# A nanobody against a Lacticaseibacillus PTS EIIA domain, change by change

Target, a PTS EIIA type-2 domain-containing protein from Lacticaseibacillus: MLATYTNLNAISTNQDYSTASTALHAAGTLLERGGFSNPAYTDAILDNYQHNGAYFVIAPGIALPHARPIGVLKSGISILTLKTPLDFGNTANGPADLIVALAATGNNDHLALLSQLVTTLSDRWRYQQLVAAESAAALYQLLE

Starting nanobody (VHH): EVQLVESGGGLVQAGGSLRLSCVASGISELSPVLAWYRQPPGNERDWVATIIDGDTMYADSVKGRFTVSRDNAKNTLYLQMNSLEPEDTATYYCWDNLREIWGQGTLVTVSS

Predicted complex (target, then binder):
């Protein structure tokens, strides 16, 4: 269950950001608050965006930012939802309002996290429930 | 130069099946994230499915009827379309998310 890979400190709902970089910084900071990473990982996520663009926007509404595991302390995810979908520059998928940053200590954990995330979000009803959650506690209960 | 070329489109009766292919040339390996989109006549391009390595996501309108897959040895992305409906009529495009390139499209027409 995704709930085992996150906690209330790593979840923030109904936020607004004016730029892609500030939203990615917020998603990385949530990983830090959750105990999954240190600031080096947040920097790595931002560097990845600068160099590779919006590769992490994988379907309409859904962004899965991640980087090489520099500064990853423990495998887990942060979850950030936005009031207004934000344009990261992915012309095929458009803007995103569900941002799930992934931190994994090894390749096996990365594949497991990614697989569980994609399985959960493959149901667009589940995606809609997550972005509609009014609080971190409500969102966390949806992952149980 | 990297190019994506779709094939397999055509005319099919409602309830029928088609398999689309998207062959990537000019690369040594497929990107981790690939997708199918479709553009119905006179409408915007709509997301159909994404494949991330071996994991898949589908639009609600095609879930259970369409299956996306990849063959890394052939640098090919596939879309198996079953139980086709007239609403599936569209030009289908493959998309390489990392390289940000589209294929030229292949037309699927589903008649009632």
């Amino acid at each position: 269950m995704l709930a085992t890979y996150t906690n209330l400190n790593a979840i923030s709902t109904n936020q607004d950001y004016s730029t892609a970089s500030t939203a990615l910084h917020a998603a990385g900071t949530l990983l830090e608050r959750g105990g999954f990473s240190n600031p080096a990982y947040t920097d790595a996520i931002l560097d990845n965006y600068q160099h590779n663009g919006a590769y992490f926007v994988i379907a309409p509404g859904i962004a899965l930012p991640h980087a090489r595991p520099i500064g990853v302390l423990k495998s887990g995810i942060s979850i950030l939802t936005l009031k207004t979908p934000l344009d990261f520059g992915n012309t095929a998928n458009g803007p995103a309002d569900l941002i799930v940053a992934l931190a994994a200590t090894g390749n096996n954990d990365h594949l497991a996290l990614l697989s569980q995330l994609v399985t959960t979000l493959s149901d667009r009803w589940r995606y809609q429930q997550l972005v509609a959650a009014e609080s971190a506690a409500a969102l966390y209960q949806l992952l149980e | 130069e990297v190019q994506l070329v779709e094939s397999g489109g055509g005319l099919v009766q409602a309830g029928g099946s088609l398999r689309l292919s998207c062959v990537a040339s000019g690369i040594s390996e497929l990107s981790p994230v690939l997708a199918w989109y479709r553009q119905p006549p006179g409408n915007e391009r709509d997301w159909v499915a994404t494949i991330i390595d071996g994991d898949t996501m589908y639009a609600d309108s095609v879930k259970g009827r369409f299956t996306v897959s990849r063959d890394n040895a052939k640098n090919t992305l596939y879309l198996q379309m079953n139980s086709l409906e007239p609403e599936d009529t569209a030009t289908y495009y493959c998309w390489d998310n990392l390289r940000e390139i589209w294929g030229q499209g292949t037309l699927v027409t589903v008649s009632s």

The site combined a helical face of the target, bearing Leu114, Ser115, Val118, Leu121 and Ser122, with loops around Tyr55 to Pro60 and Gly89 to Asn93. The nanobody's CDR2 lay against the helix and target Ile58, while CDR3 met the loops. Framework residues also took part, with binder Tyr37 at target Ala92 and Asn93, and binder Trp47 at target Ala59, Pro60 and Arg124.

Numbering is sequential along each chain and follows no antibody scheme. All structures and binding changes described here were computed, and none was observed in an experiment. Each variant was made from, and compared with, the best design so far, called the template, which at first was the starting nanobody.

## CDR2 and the base of CDR3

Thr56→Tyr in the binder's CDR2 was predicted to be tolerated, with no real gain or loss. The threonine had only grazed target Val118 and Ser122, so there was little contact to lose. The tyrosine variant had no reliable modelled pose, leaving the ring's role unknown, and the template was kept.

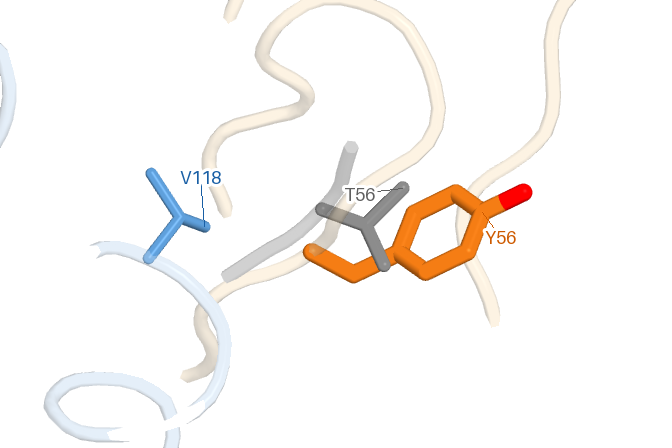
Thr56→Tyr near target Val118, with the old side chain in gray, the new one in orange and target residues in blue. The close-ups each come from a single predicted structure, whose polar contacts are dashed; only those that persist from model to model count as bonds in the text.

Asp55→Thr/Trp95→Asp made a poorer predicted binder and was dropped. In CDR2, Asp55 had hydrogen-bonded to target Ser115 and rested against Val118, while Trp95 in CDR3 had covered target Ala92. Replacing a large ring with a small charged group could have cost nonpolar contact, but the placement was uncertain and neither change was tested alone.

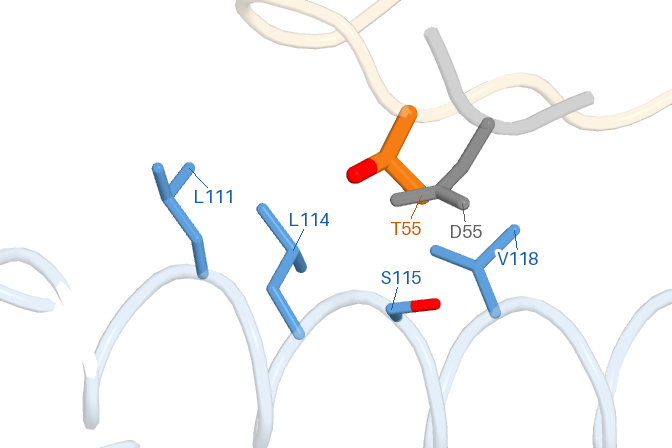
The Asp55→Thr change, with target Leu111, Leu114, Ser115 and Val118.

With Thr50→Arg, the nanobody was less likely to bind, by the model, so threonine stayed. This CDR2 residue had formed a hydrogen bond to the backbone of target Ile58. No dependable pose emerged, but a long, charged arginine would plausibly struggle to fit where a short hydroxyl-bearing side chain had reached the main chain.

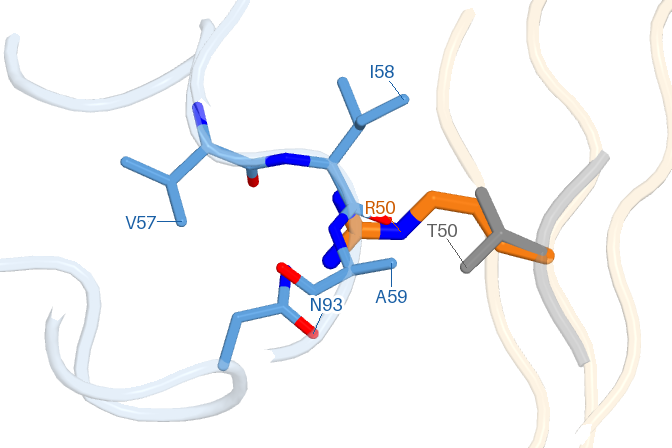
Thr50→Arg laid onto the template's pose, with target Val57, Ile58, Ala59 and Asn93.

Thr56→Val was expected to reduce affinity and was not kept. Valine has nearly the shape of threonine, with a methyl in place of the hydroxyl. The threonine's faint contact with target Val118 and Ser122 did not explain the loss, and the variant could not be placed with confidence.

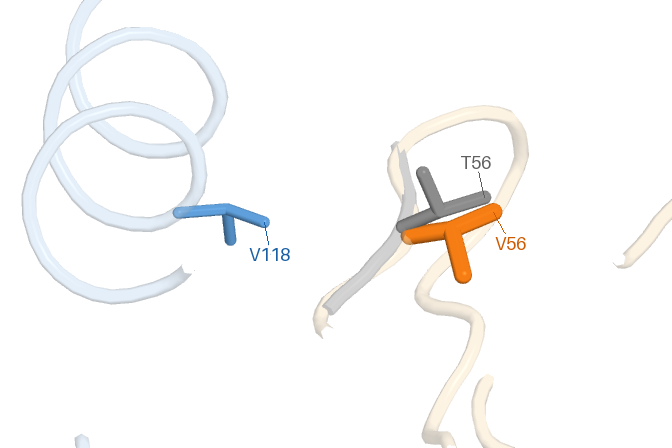
Thr56→Val superimposed on the template's pose, near target Val118.

Asn97→Tyr, in CDR3, was predicted to be damaging and was discarded. The asparagine had hydrogen-bonded to the backbone of target Tyr55 and Val57, and also to target Asn90. Its compact amide can donate and accept hydrogen bonds at once, an arrangement that a bulky phenol probably could not reproduce. The variant's own pose remained unresolved.

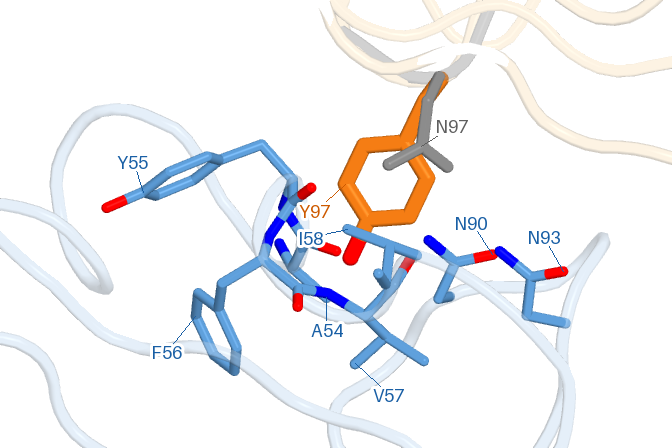
Asn97→Tyr laid onto the template's pose, among target Tyr55, Phe56, Val57 and Asn90.

Thr50→Phe gave a poorer predicted binder, leaving the template as it was. Phenylalanine has no side-chain group to replace the threonine's hydrogen bond to the backbone of target Ile58. Without a trustworthy pose the cause could only be inferred, but a similar result from arginine and phenylalanine suggested limited room, a need for the hydroxyl, or both.

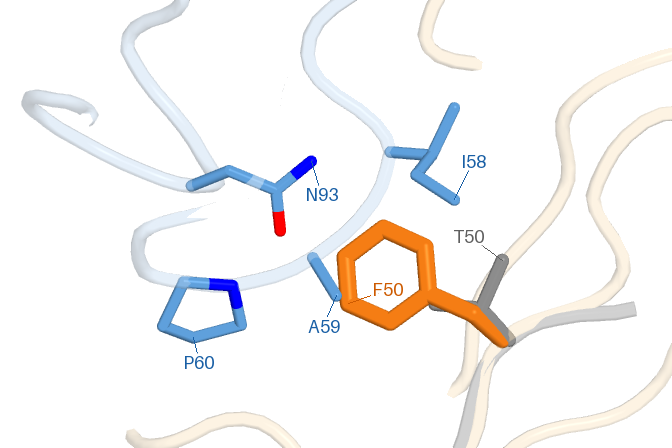
Thr50→Phe overlaid on the template's pose, with target Ile58, Ala59, Pro60 and Asn93.

## CDR3 against the target's loops

The pair Trp95→Phe/Asn97→Arg was expected to lower affinity and was set aside. It shrank the binder's ring over target Ala92 and put a long cation where the amide had bonded to target Tyr55, Val57 and Asn90. The model settled on no clear pose. Since the change at 97 could have been responsible by itself, this said little about phenylalanine at 95.

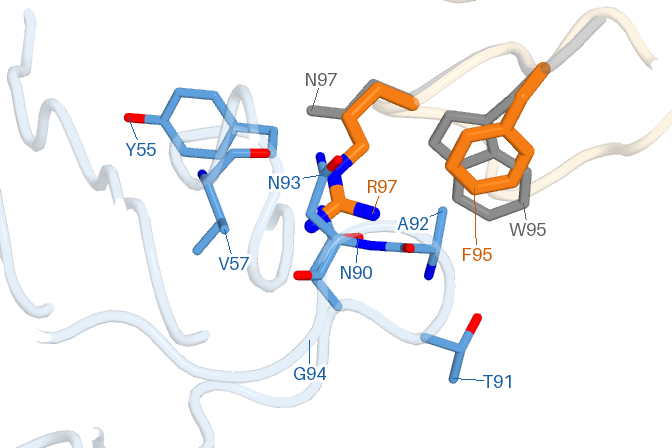
Trp95→Phe/Asn97→Arg laid onto the template's pose, with target Tyr55, Val57, Asn90, Ala92 and Asn93.

Glu100→Gln was predicted to be advantageous, and this variant became the template. At the edge of the CDR3 contact, the glutamate had just brushed target Ala54. The glutamine brushed Gly89, Asn90 and Thr91 of the target as well. A neutral amide may be easier to accommodate beside these uncharged loop residues than a carboxylate, though such light contacts were thin evidence for a mechanism.

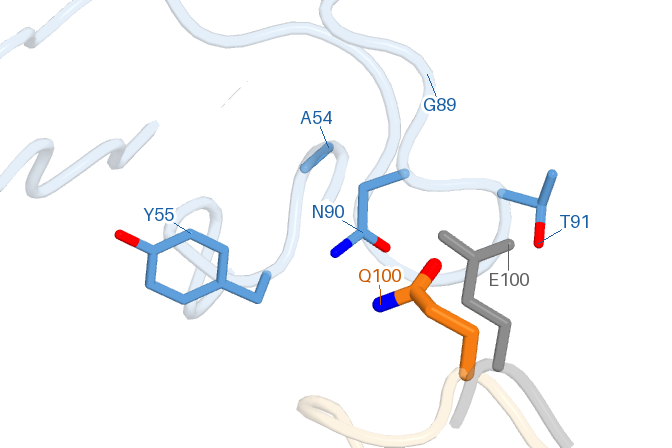
Glu100→Gln beside target Ala54, Gly89, Asn90 and Thr91.

## Around target Ile58 and the helix

Val33→Ile, in CDR1, left the nanobody less likely to bind, by the model, and valine was retained. The valine had sat snugly against target Ile58, whereas isoleucine made only glancing contact with Ile58 and Tyr55. The extra carbon apparently disturbed the fit, a reminder that a larger hydrophobic residue need not pack more closely.

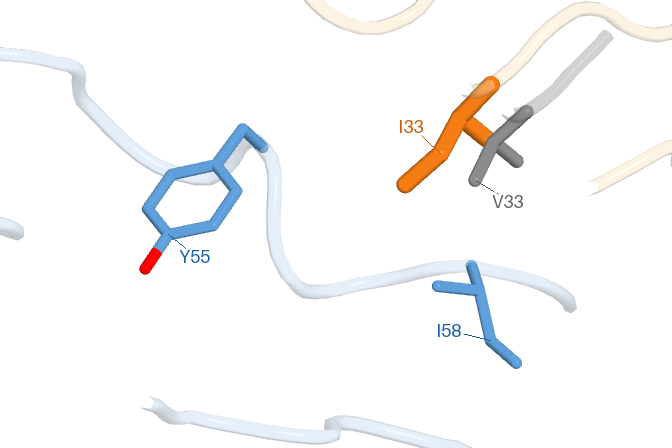
Val33→Ile next to target Tyr55 and Ile58.

Ile52→Met was predicted to be damaging and was not carried forward. In the template, this CDR2 isoleucine bridged target Ile58, Leu114 and Val118. Methionine kept Ile58 and Leu114 but lost Val118, suggesting that the branched side chain filled this hydrophobic patch better than a flexible, linear one.

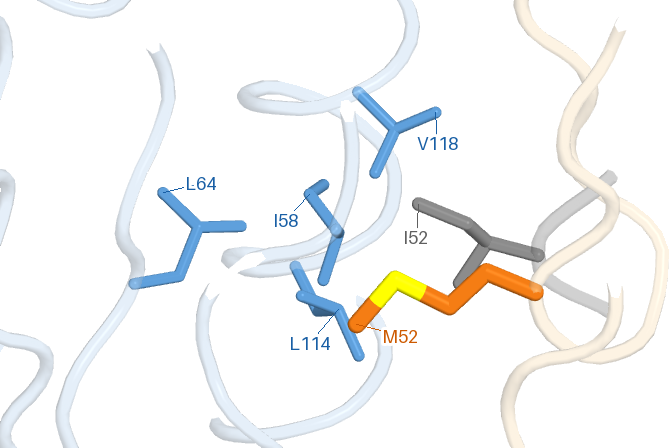
Ile52→Met among target Ile58, Leu64, Leu114 and Val118.

Expected affinity was essentially unchanged by Thr56→Gln, so the template stood. Like threonine, glutamine only skimmed target Val118 and Ser122. The residues tolerated here all had a polar group, which valine lacked, but the contacts offered no reason for that pattern.

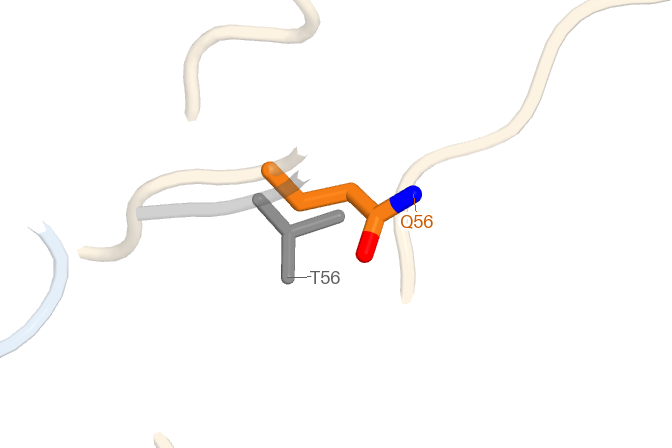
Thr56→Gln, with no target residue close enough to be drawn.

Met57→Phe/Tyr58→Glu produced a far poorer predicted binder and was rejected. The binder's Met57 had nestled among target Ala59, Val118, Leu121 and Ser122, while its CDR2 neighbor Tyr58 lay lightly against target Ser122 and Arg124. A rigid ring might have crowded the methionine's niche, or losing the tyrosine might have unsettled CDR2. With both changed and no credible pose, these possibilities could not be separated.

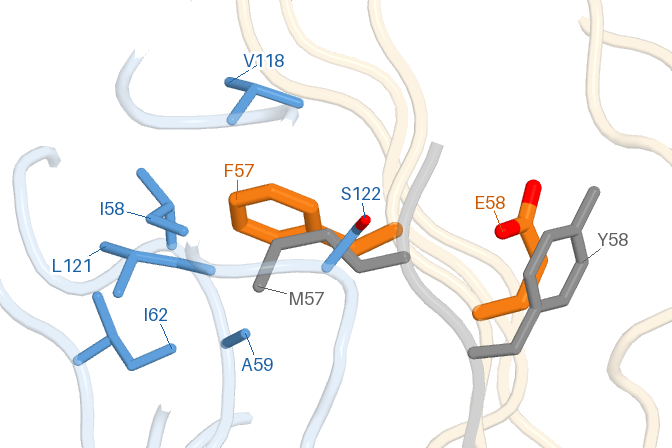
Met57→Phe/Tyr58→Glu, with target Ala59, Val118, Leu121 and Ser122.

## CDR3 at the target's backbone

Asn97→Met was expected to reduce affinity sharply, and asparagine stayed. In the current template, the amide bonded to target Asn90 and Asn93 as well as to the backbone of Tyr55 and Val57. Methionine could hardly replace that network and would probably leave polar groups without partners. The model found no convincing arrangement for this complex.

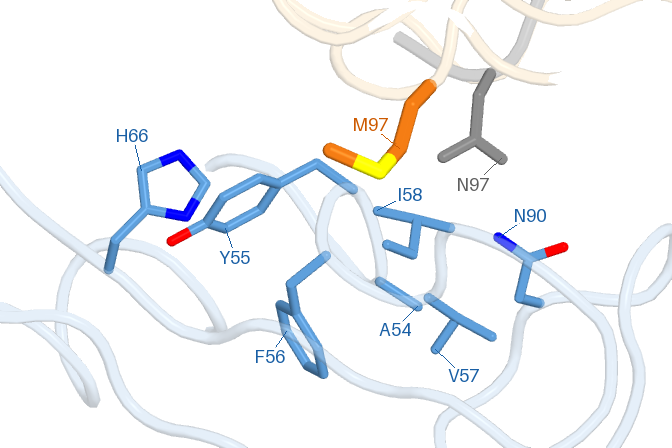
Asn97→Met with target Tyr55, Phe56, Val57 and Asn90.

Asn97→Asp also gave a poorer predicted binder and was dropped. The nanobody adopted a different pose, in which the aspartate hydrogen-bonded to target His66 and His110 and lay against His66, in place of the asparagine's contacts. Aspartate matches asparagine in size, but it is charged and its side chain cannot ordinarily donate a hydrogen bond. Taken with the other replacements, this suggested that the site needed both the size and the chemistry of a short neutral amide.

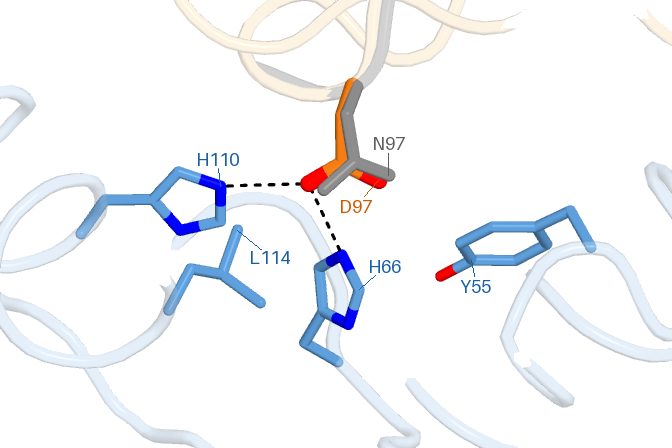
Asn97→Asp with the old binder laid onto the new pose, showing target Tyr55, His66, His110 and Leu114.

## The helical face, CDR1 and CDR2

Asp55→Phe was expected to enhance affinity greatly, and it joined Gln100 in the new template. The binder gave up the aspartate's hydrogen bond to target Ser115, but the ring lay across Leu114, Ser115 and Val118. Covering this largely nonpolar surface, with no charge to strip of water, was probably worth more than the lost bond. The predicted gain came even though binder Met57 lost its contact with target Val118.

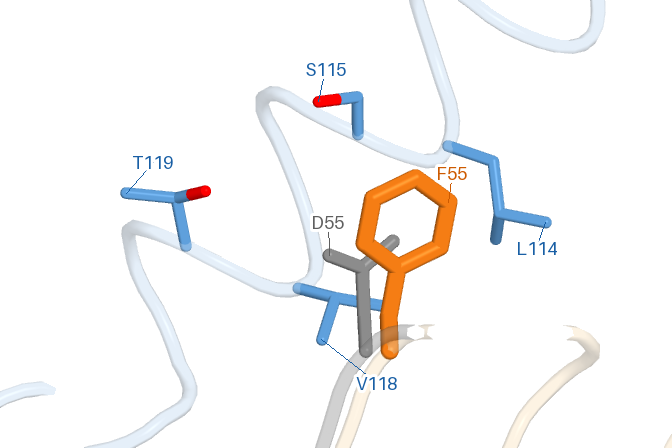
Asp55→Phe against target Leu114, Ser115, Val118 and Thr119.

Leu30→Ala, in CDR1, was predicted to be tolerated but brought no benefit, so leucine remained. Neither residue made a steady contact with the target, consistent with a position outside the working interface.

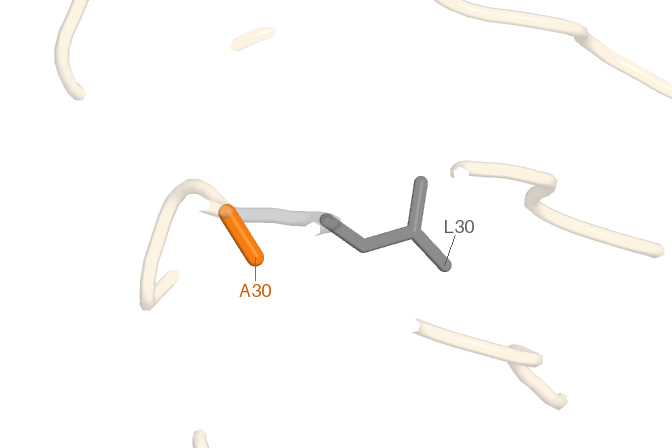
Leu30→Ala, with no target residue near enough to show.

Thr50→Tyr made the nanobody far less likely to bind, by the model, and was not adopted. Tyrosine has a hydroxyl, but holds it at the far end of a ring, poorly placed to take over the threonine's bond to the backbone of target Ile58. The pose was again uncertain. All the replacements tried here were much larger than threonine, making crowding a reasonable shared explanation.

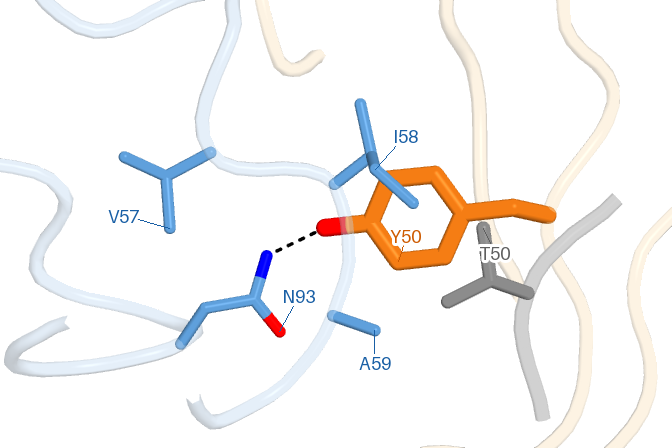
Thr50→Tyr with target Val57, Ile58, Ala59 and Asn93.

Asp53→Glu/Met57→Leu, both in CDR2, yielded a better predicted binder and became the template. Binder residue 53 stayed at the fringe of target Leu114 before and after. At binder position 57, methionine had been resting on target Leu121, while leucine reached both Leu121 and Val118. That recovered hydrophobic contact was a plausible source of the gain, but no variant isolated either change.

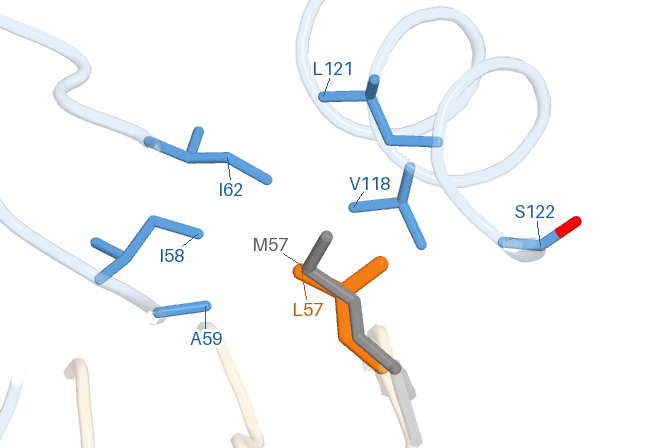
The Met57→Leu change, with target Ile58, Ala59, Val118 and Leu121.

## The whole interface

The best design overall carried Asp53→Glu/Asp55→Phe/Met57→Leu/Glu100→Gln. It was a far better predicted binder than the starting nanobody, and its interface was modelled with confidence.

Final sequence: EVQLVESGGGLVQAGGSLRLSCVASGISELSPVLAWYRQPPGNERDWVATIIEGFTLYADSVKGRFTVSRDNAKNTLYLQMNSLEPEDTATYYCWDNLRQIWGQGTLVTVSS

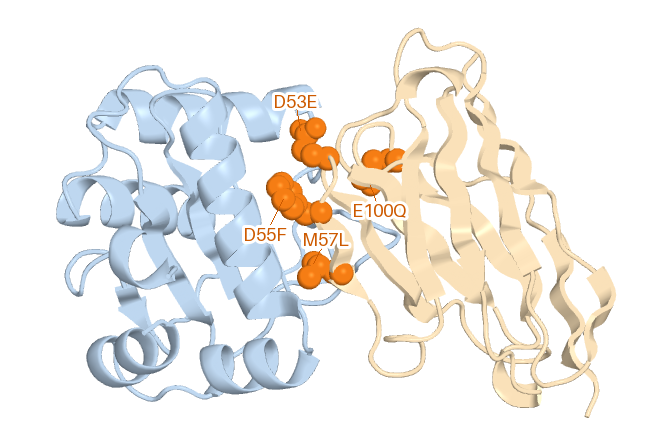
The final complex, with the target in pale blue, the binder in pale orange and the side chains that differ from the start as orange spheres.

## What this target wants from a binder

The predictions favored hydrophobic cover from CDR2 over target Ile58, Leu114, Val118 and Leu121. On the binder, that meant an aromatic ring at 55, branched isoleucine at 52 and leucine at 57, the last supported only together with Glu53. In CDR1, compact Val33 suited target Ile58 better than isoleucine did.

At the target's loops, the model favored short polar side chains: binder Thr50 for the backbone of Ile58, and binder Asn97 for Asn90, Asn93 and the backbone of Tyr55 and Val57. Neutral glutamine was preferred to glutamate at binder position 100.

Further modelled support came from binder Tyr37, Trp95 and Trp102 around target Ala92, and from binder Leu98 on target Tyr55. Binder Trp47 lay on target Ala59, Pro60 and Arg124, and binder Lys63 bonded to the backbone of target Ser122. None of these was changed alone, so their individual worth remained unknown, as did any cost of binder Asp60 sitting near the like charge of target Asp123.

The predictions argued against bulky residues at binder position 50, any of the tested replacements for Asn97, isoleucine at 33, methionine at 52, valine at 56 and the Phe57/Glu58 pair. Alanine at 30 and tyrosine or glutamine at 56 were predicted to be tolerated, but offered nothing extra.